The target was a ubiquitin Mut7-C domain-containing protein from Rhodospirillales, or possibly one domain of it: MNLTVKLFASFAQYLPPEAKKQTMSVDVDEGVRVGQVLLQCGVPLDECRLVIINGITHTNPAFSLEMELFPGDTLAVLPKVH

The starting binder was an antibody Fv: VH: EVQLQESGPGLVKPSETLSLTCTVSGFSLSDHRVSWVRQPPGKGLEWLGVMLLLGVALYNSVFKSRLTISKDNSKNQVSLKLSSVTAADTAVYYCARIDKDDIGFDYWGQGTLVTVSS VL: DIVLTQSPDSLAVSLGERATINCRASESLSLNGLSFLHWFQQKPGQPPKLLIYRASNRESGIPDRFSGSGSRTDFTLTISSLQAEDVAVYYCHQDYDLPWTFGGGTKVEIK

Co-folded model of the target and the binder:
């Protein structure tokens, strides 16, 4: 299935060179969870602060990183500020 | 019946590594997250970290440089290692299950006292 | 880090009377109508026990004399009619943001 992934702030470093507007398209198996997609992108999970799925913000990483994604979902992720 | 049980050495020397195991029964580590929480004698509760379903741990930043949490789903075990311990690490150590709907720590182990002493 | 400040530190209440415990968070714990604040009871020599989840929901098997209320930064645990077995330390806990934190505890005693 195909997902739209947006990586903001310091996470933009994990985008491919061709990415525009901090966005990339990712092909994944059906039934994958947020954390699995982010690991595939090389994003460190312990640095996540906000997960946004289809415009809905989730602040609890223990819950949001394990949410299942569906075809055509948009996933946006923001890092912790140190 | 849901149960969690902490096990490991009750005495650890300063500068060494504290190592504990949480053995769970009545549920699968594929279905529930497990967290480690400690309580120094006579003091409050301190969250250490959580093991996620996907096998990655999230840590309290205070401990992150010294702390490793891991799990083995086939053995029903979640492990805690805390390196370079001092007397400040003397506490009762608990493992606790997070409800499937993330509503809090619904089951706790009995806890195990770990004393850091020369 | 989100600081949870409990008040009072200790509370003496006569049997059958109301006990009220407050928890104040240093930032809002509420998002999309949900509050990420939970209450635990801890008796001497025992692990903590979940009483109330998401501010106001009583955990299965918890007597209805326990209730929770509040939102955003201000939360309250109420024991409507204190029983002898309710002598314990009560903790609030937030899982809104990392690190997850606990309040300092409120000791409840029989007056």

Residues are numbered sequentially along each chain, and those without a VH or VL label belong to the target. All structures and changes in binding described here came from calculation, and none was measured.

The site centred on a helix bearing Pro61, Ala62, Phe63, Leu65 and Glu66, flanked by the loop residues Thr59 and Asn60 and by a second helical patch at Leu45 and Asp46. VH covered much of the central helix with Arg33 of its first hypervariable loop and the leucines of its second, while the third loop of VL lay along Thr59 to Ala62. The starting Fv was the first template, the best design so far on which replacements were made.

The first design changed VH leucine 52 to isoleucine and VH leucine 54 to tyrosine. VH Leu52 had rested on Ala62 and Glu66, while VH Leu54 had touched Glu66 and made a backbone hydrogen bond to it. Predicted binding was reduced. No reliable pose emerged, and the effects of the two replacements could not be separated.

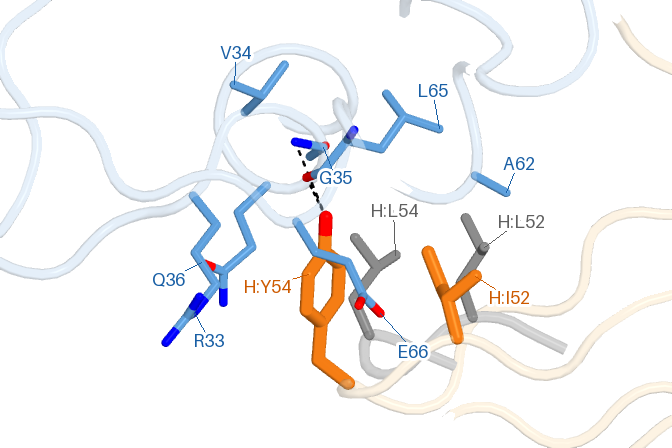
VH leucine 52 to isoleucine and leucine 54 to tyrosine near Ala62, Leu65 and Glu66, with old side chains gray, new ones orange and target residues blue. Here and below, any dashes link polar atoms that lie close in one sampled model; the text counts only contacts that most of the models share.

VH leucine 58 to arginine altered a residue that lay against Leu45, Asp46, Ala62 and Leu65. The calculation disfavored it and left the pose uncertain. Although Asp46 offered a possible ionic partner, the patch was mostly nonpolar and probably could not repay the cost of stripping water from a charged group.

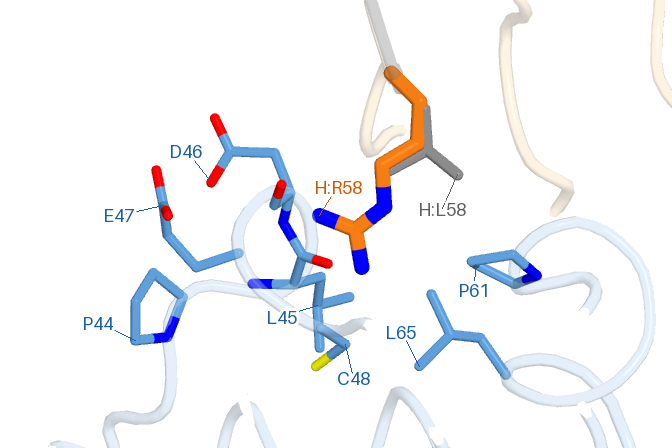
VH leucine 58 to arginine, overlaid on the template pose beside Leu45, Asp46 and Leu65.

The next design paired VH leucine 58 to alanine, at the same patch, with VL tyrosine 96 to aspartate. The tyrosine had leaned on Thr59 and hydrogen-bonded to it through its backbone. Predicted binding fell, and the new contacts could not be assigned. Both replacements removed packing surface, so either might have been responsible.

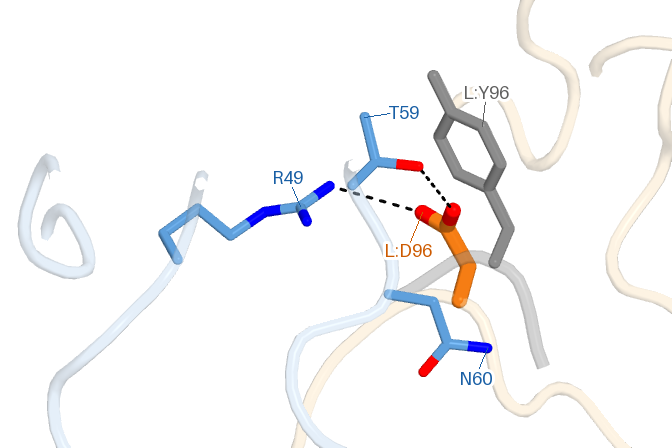
VL tyrosine 96 to aspartate near Arg49, Thr59 and Asn60.

VH leucine 52 to phenylalanine enlarged the side chain over Ala62 and Glu66. This design was disfavored by the calculation. There was no dependable pose to inspect, but a rigid ring may have been too bulky so close to the helix.

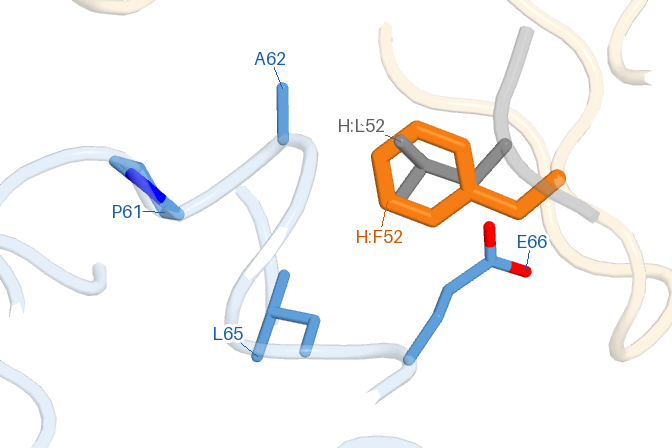
VH leucine 52 to phenylalanine beside Ala62, Leu65 and Glu66.

Two rings were introduced with VH leucine 54 to phenylalanine and VH leucine 58 to tyrosine. The first leucine had contacted Glu66, and the second the patch around Leu45 and Leu65. The pair reduced predicted binding and gave no settled pose, leaving open which ring was poorly accommodated.

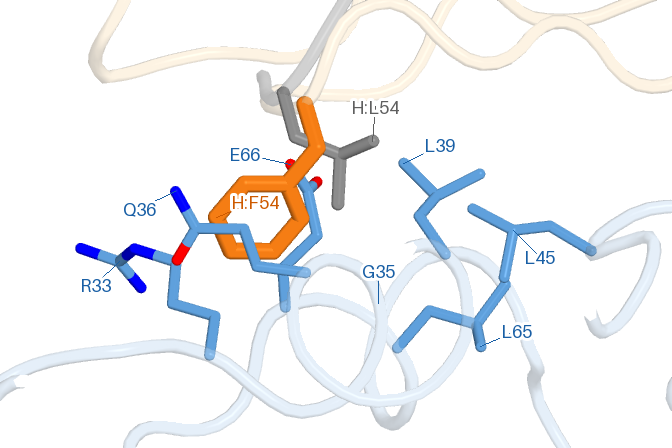
VH leucine 54 to phenylalanine, overlaid on the template pose near Gly35, Leu65 and Glu66.

VH leucine 54 to asparagine was combined with VH aspartate 102 to isoleucine. The old residues had touched Glu66 and Phe63, respectively. The calculation disfavored the combination and could not place the Fv with confidence. Isoleucine would ordinarily suit an aromatic neighbour, but any such gain may have been outweighed by exchanging leucine for a polar amide.

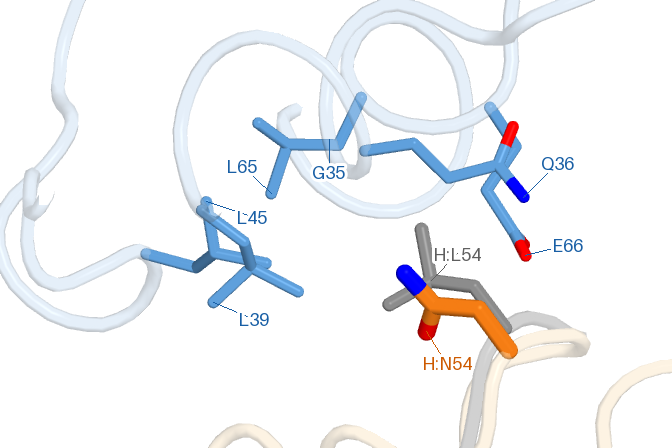
VH leucine 54 to asparagine, overlaid on the template pose near Gly35, Leu65 and Glu66.

VH leucine 52 to tyrosine returned to the contact with Ala62 and Glu66. Predicted binding was reduced, and the pose was unresolved. Since phenylalanine had behaved similarly, ring size seemed a likelier cause than the hydroxyl. The starting Fv remained the template.

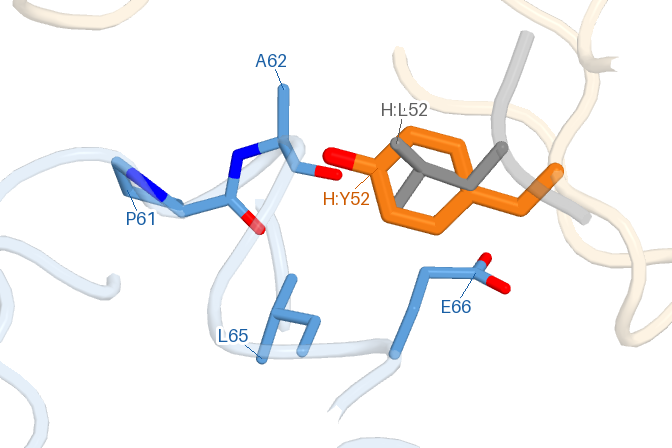
VH leucine 52 to tyrosine beside Ala62, Leu65 and Glu66.

Another design joined VH isoleucine 103 to arginine with VL aspartate 97 to glutamine. The isoleucine had made no lasting contact with the target, whereas the aspartate had formed a salt bridge with Arg49. Predicted binding was greatly improved, and this design became the template.

VL Gln97 lay against Arg49 and Lys80, while VH Arg103 found no steady partner. VL Asn32 gained a hydrogen bond to the Thr57 backbone, VL Phe36 met Asn60, and VL Asp95 bonded to Asn60 through its side chain instead of its backbone. This broader VL contact may have outweighed the lost salt bridge, although neither replacement could be credited alone.

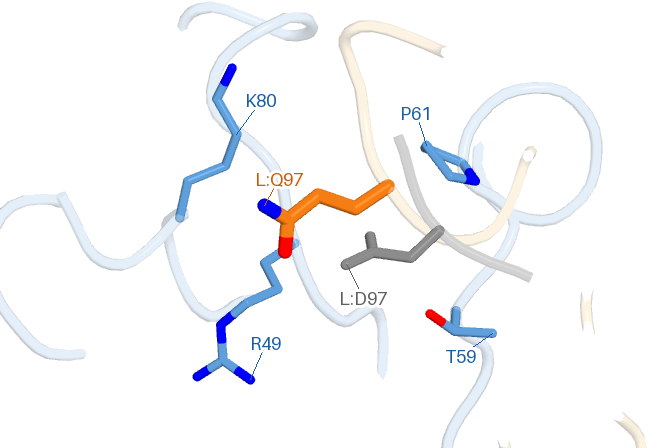
VL aspartate 97 to glutamine among Arg49, Thr59, Pro61 and Lys80.

VH leucine 52 to isoleucine was then made together with VH leucine 58 to phenylalanine. In this template, the former leucine touched Ala62 and Glu66, and the latter only Leu45. The calculation favored the design, and both replacements were carried forward.

The pose shifted. VH Ile52 kept the same partners, and VH Phe58 spread across Asp46, Pro61, Ala62 and Leu65. VH Leu54 reached Gly35 and Leu65, and VH Val56 reached Leu45, while VL Leu31 and VL Asn32 gave up contacts around Thr57 and Thr59. Fuller coverage of the nonpolar helical surface plausibly explained the pair's advantage.

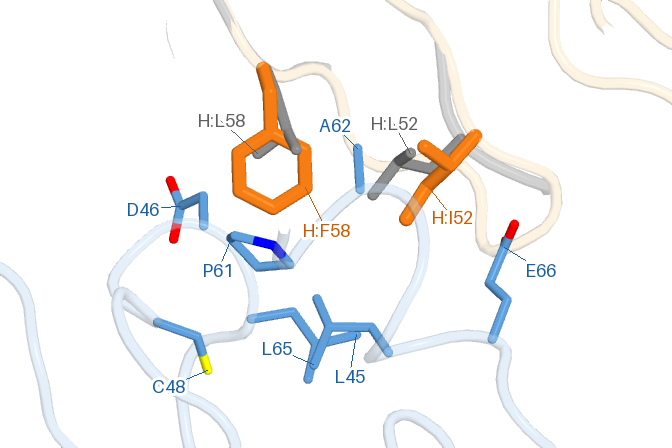
VH leucine 58 to phenylalanine and leucine 52 to isoleucine near Asp46, Pro61, Ala62 and Leu65, with the old binder overlaid on the new pose.

The following design combined VH isoleucine 52 to leucine, VH phenylalanine 58 to tyrosine and VL leucine 37 to valine. The two VH residues had covered Asp46 and the central helix, while VL Leu37 had no regular target contact. Predicted binding dropped sharply, with no trustworthy pose. Burying a hydroxyl at VH position 58 might have been costly, but the other replacements could also have contributed.

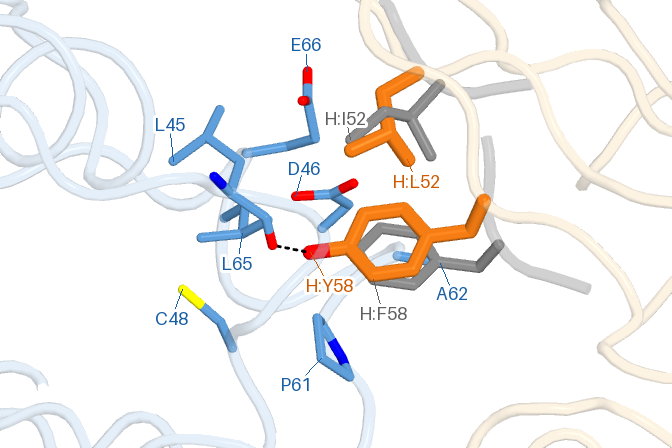
VH phenylalanine 58 to tyrosine and isoleucine 52 to leucine near Asp46, Ala62, Leu65 and Glu66.

VH isoleucine 52 to leucine was next paired with VL aspartate 95 to glycine. The isoleucine had touched Ala62 and Glu66, and the aspartate had touched Phe63 while its backbone bonded to Asn60. The design was strongly disfavored by the calculation.

VH Leu52 retained both partners, and VL Gly95 kept the backbone bond but lost Phe63. VH Leu54 also parted from Leu65, and VH Phe58 from Ala62. A more flexible VL loop, altered branching at VH position 52, or both may have loosened the packing.

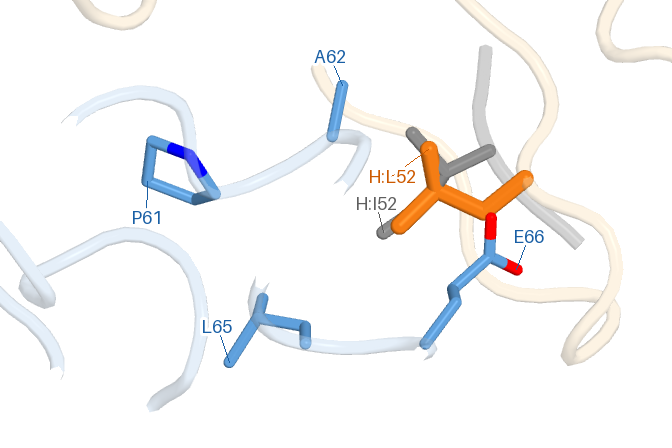
VH isoleucine 52 to leucine beside Ala62, Leu65 and Glu66.

VH arginine 33 to glycine came with VL glutamine 97 to glutamate. The arginine had hydrogen-bonded to the Ala62 backbone, rested on Phe63 and formed a salt bridge with Glu66, and the glutamine now lay on Thr59. Predicted binding was greatly reduced, and the pose was uncertain. Losing a well-connected side chain was a plausible cause, though the added negative charge in VL could not be excluded.

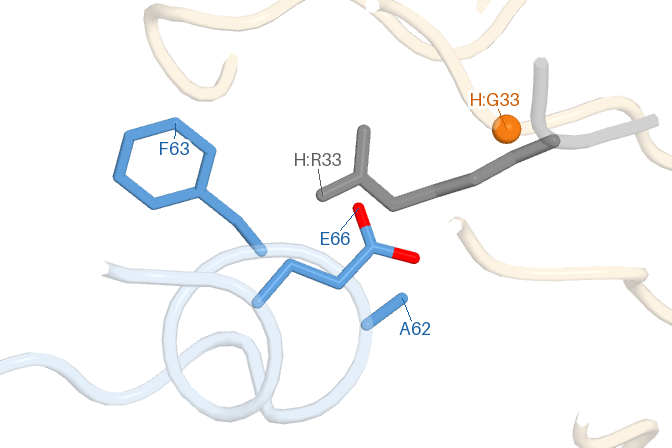
VH arginine 33 to glycine beside Ala62, Phe63 and Glu66.

VH isoleucine 52 to leucine and VH phenylalanine 58 to alanine changed two residues that shared Ala62 and together reached Asp46, Pro61, Leu65 and Glu66. The calculation strongly disfavored this design and gave no reliable arrangement. Alanine probably left the nonpolar patch poorly covered, although its effect was not isolated.

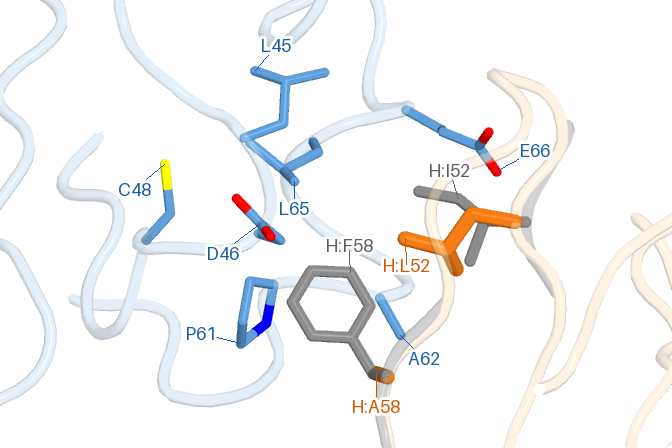
VH phenylalanine 58 to alanine and isoleucine 52 to leucine, overlaid on the template pose near Pro61, Ala62 and Leu65.

VH arginine 33 to tyrosine replaced the side chain that engaged Ala62, Phe63 and Glu66. Predicted binding fell steeply. The new contacts could not be established, but tyrosine could not form the salt bridge with Glu66, and in this template apparently nothing made up for it.

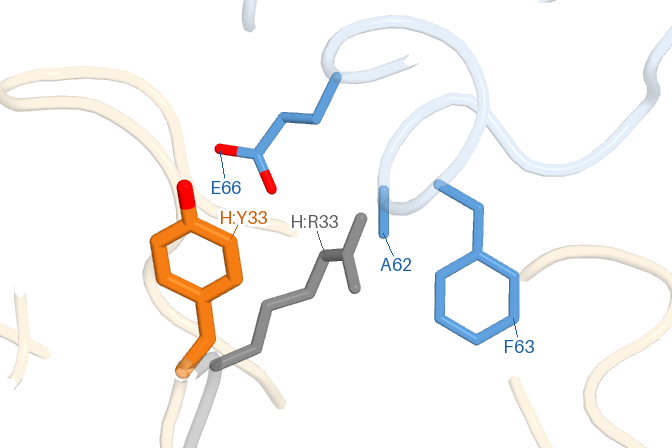
VH arginine 33 to tyrosine, overlaid on the template pose beside Ala62, Phe63 and Glu66.

The next design combined VH arginine 33 to tyrosine with VH aspartate 101 to lysine and VL tyrosine 96 to phenylalanine. The arginine had held the central helix as before, the aspartate had no steady target contact, and the VL tyrosine had bonded to Thr59 through its backbone. Predicted binding was improved, and all three replacements entered the template.

VH Tyr33 hydrogen-bonded to the Ala62 backbone and lay across Ala62, Phe63 and Glu66. VL Phe96 preserved the bond to Thr59, and VH Lys101 had no lasting partner. One or both companions evidently changed the outcome, but their contacts did not explain how.

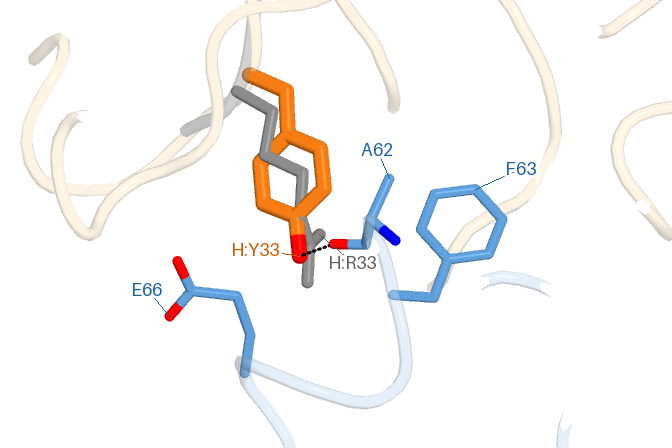
VH arginine 33 to tyrosine beside Ala62, Phe63 and Glu66.

VL tryptophan 100 to methionine replaced a residue that had hydrogen-bonded to Asn60 and pressed against Asn60, Ala62 and Phe63. The calculation favored this design, which became the template.

VL Met100 touched only Phe63. VH Arg103 took over from VH Asp102 against that ring, and VH Lys100 gained a hydrogen bond to the Glu66 backbone, despite approaching the like charge of the target's Arg33. The smaller, flexible methionine may have allowed the third VH loop to settle against the helix.

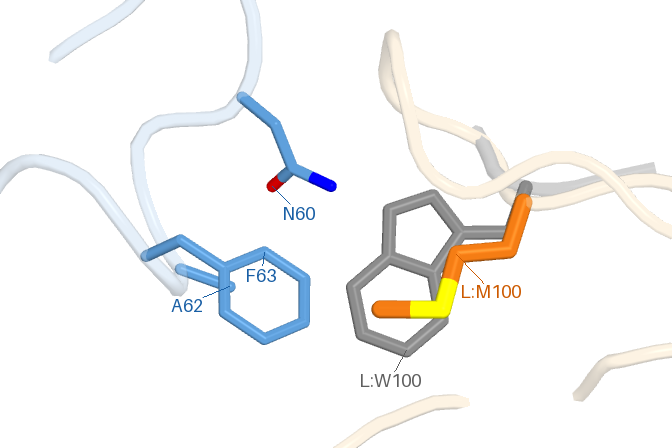
VL tryptophan 100 to methionine near Asn60, Ala62 and Phe63.

VH isoleucine 52 to glutamine was tried with VH leucine 54 to tyrosine. The isoleucine had contacted Ala62, Leu65 and Glu66. The leucine had fitted against the target's Arg33, Gly35, Leu65 and Glu66, with a backbone bond to Glu66. Predicted binding was greatly reduced.

VH Gln52 only grazed Ala62, Phe63 and Glu66, and VH Tyr54 retained just the packing against Glu66. The hydrogen bonds from VH Tyr33 and VH Lys100 also disappeared. A polar amide and a bulky ring together seemed unable to reproduce the close aliphatic fit.

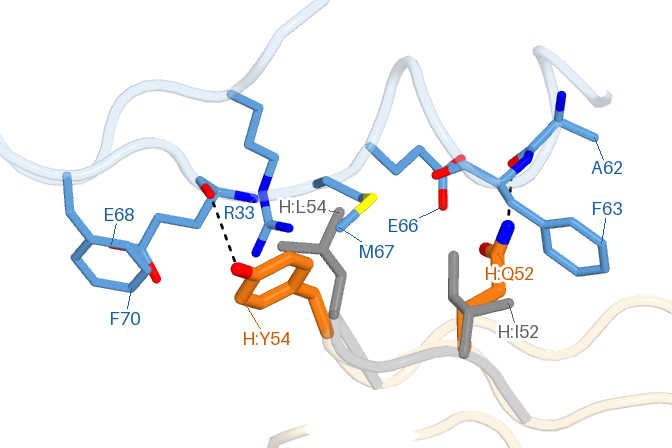
VH isoleucine 52 to glutamine and leucine 54 to tyrosine near Ala62, Phe63 and Glu66, with the old binder overlaid on the new pose.

VH tyrosine 33 to phenylalanine removed the hydroxyl from a residue that had bonded to the Ala62 backbone and covered Ala62, Phe63 and Glu66. Predicted binding was essentially unchanged, and the template kept its tyrosine.

VH Phe33 preserved the packing without the hydrogen bond. VH Lys100 lost both its bond to Glu66 and its proximity to the target's Arg33, and VH Asp102 replaced VH Arg103 against Phe63. The ring appeared to matter more than the hydroxyl, though these shifts may have masked a small effect.

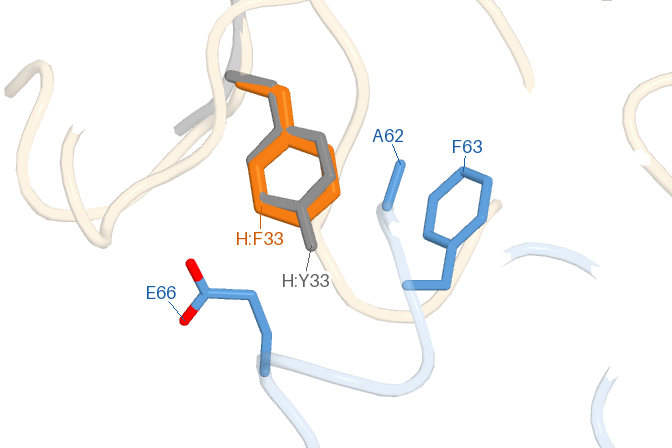
VH tyrosine 33 to phenylalanine beside Ala62, Phe63 and Glu66.

The best design overall was the one that introduced VL Met100, and its predicted binding was greatly improved over the start. It also carried VH Tyr33, Ile52, Phe58, Lys101 and Arg103, and VL Phe96 and Gln97, and its interface was modelled with confidence.

Its sequence was: VH: EVQLQESGPGLVKPSETLSLTCTVSGFSLSDHYVSWVRQPPGKGLEWLGVMILLGVAFYNSVFKSRLTISKDNSKNQVSLKLSSVTAADTAVYYCARIDKKDRGFDYWGQGTLVTVSS VL: DIVLTQSPDSLAVSLGERATINCRASESLSLNGLSFLHWFQQKPGQPPKLLIYRASNRESGIPDRFSGSGSRTDFTLTISSLQAEDVAVYYCHQDFQLPMTFGGGTKVEIK

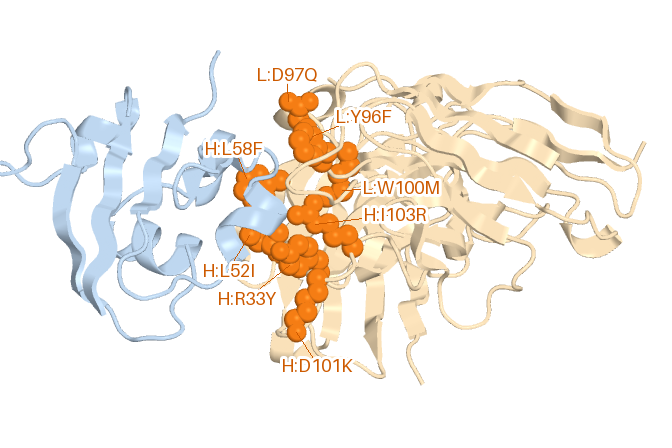
The final complex, with the target pale blue, the binder pale orange and side chains that differ from the start as orange spheres.

Taken together, the predictions favored close, largely nonpolar packing on the helix from Pro61 to Glu66. This meant branched aliphatic residues at VH positions 52 and 54, phenylalanine at VH position 58 in company with VH Ile52, and methionine rather than tryptophan at VL position 100 against Phe63. VH position 33 spanned Ala62, Phe63 and Glu66 with either arginine or an aromatic ring, although the ring was accepted only in designs that also carried VH Lys101 and VL Phe96. Backbone hydrogen bonds framed this core, from VH Leu53 and VH Leu54 to Glu66, from VL Asp95 to Asn60, and from VL Phe96 to Thr59. Neutral glutamine at VL position 97 was strongly favored jointly with VH Arg103.

The clearest things to avoid, according to the calculation, were aromatic rings at VH position 52 and arginine at VH position 58, each tested alone. Glutamine at VH position 52, rings or asparagine at VH position 54, alanine or tyrosine at VH position 58, glycine at VH position 33 or VL position 95, and new acidic residues at VL positions 96 and 97 appeared only in disfavored combinations, so the case against each was less certain.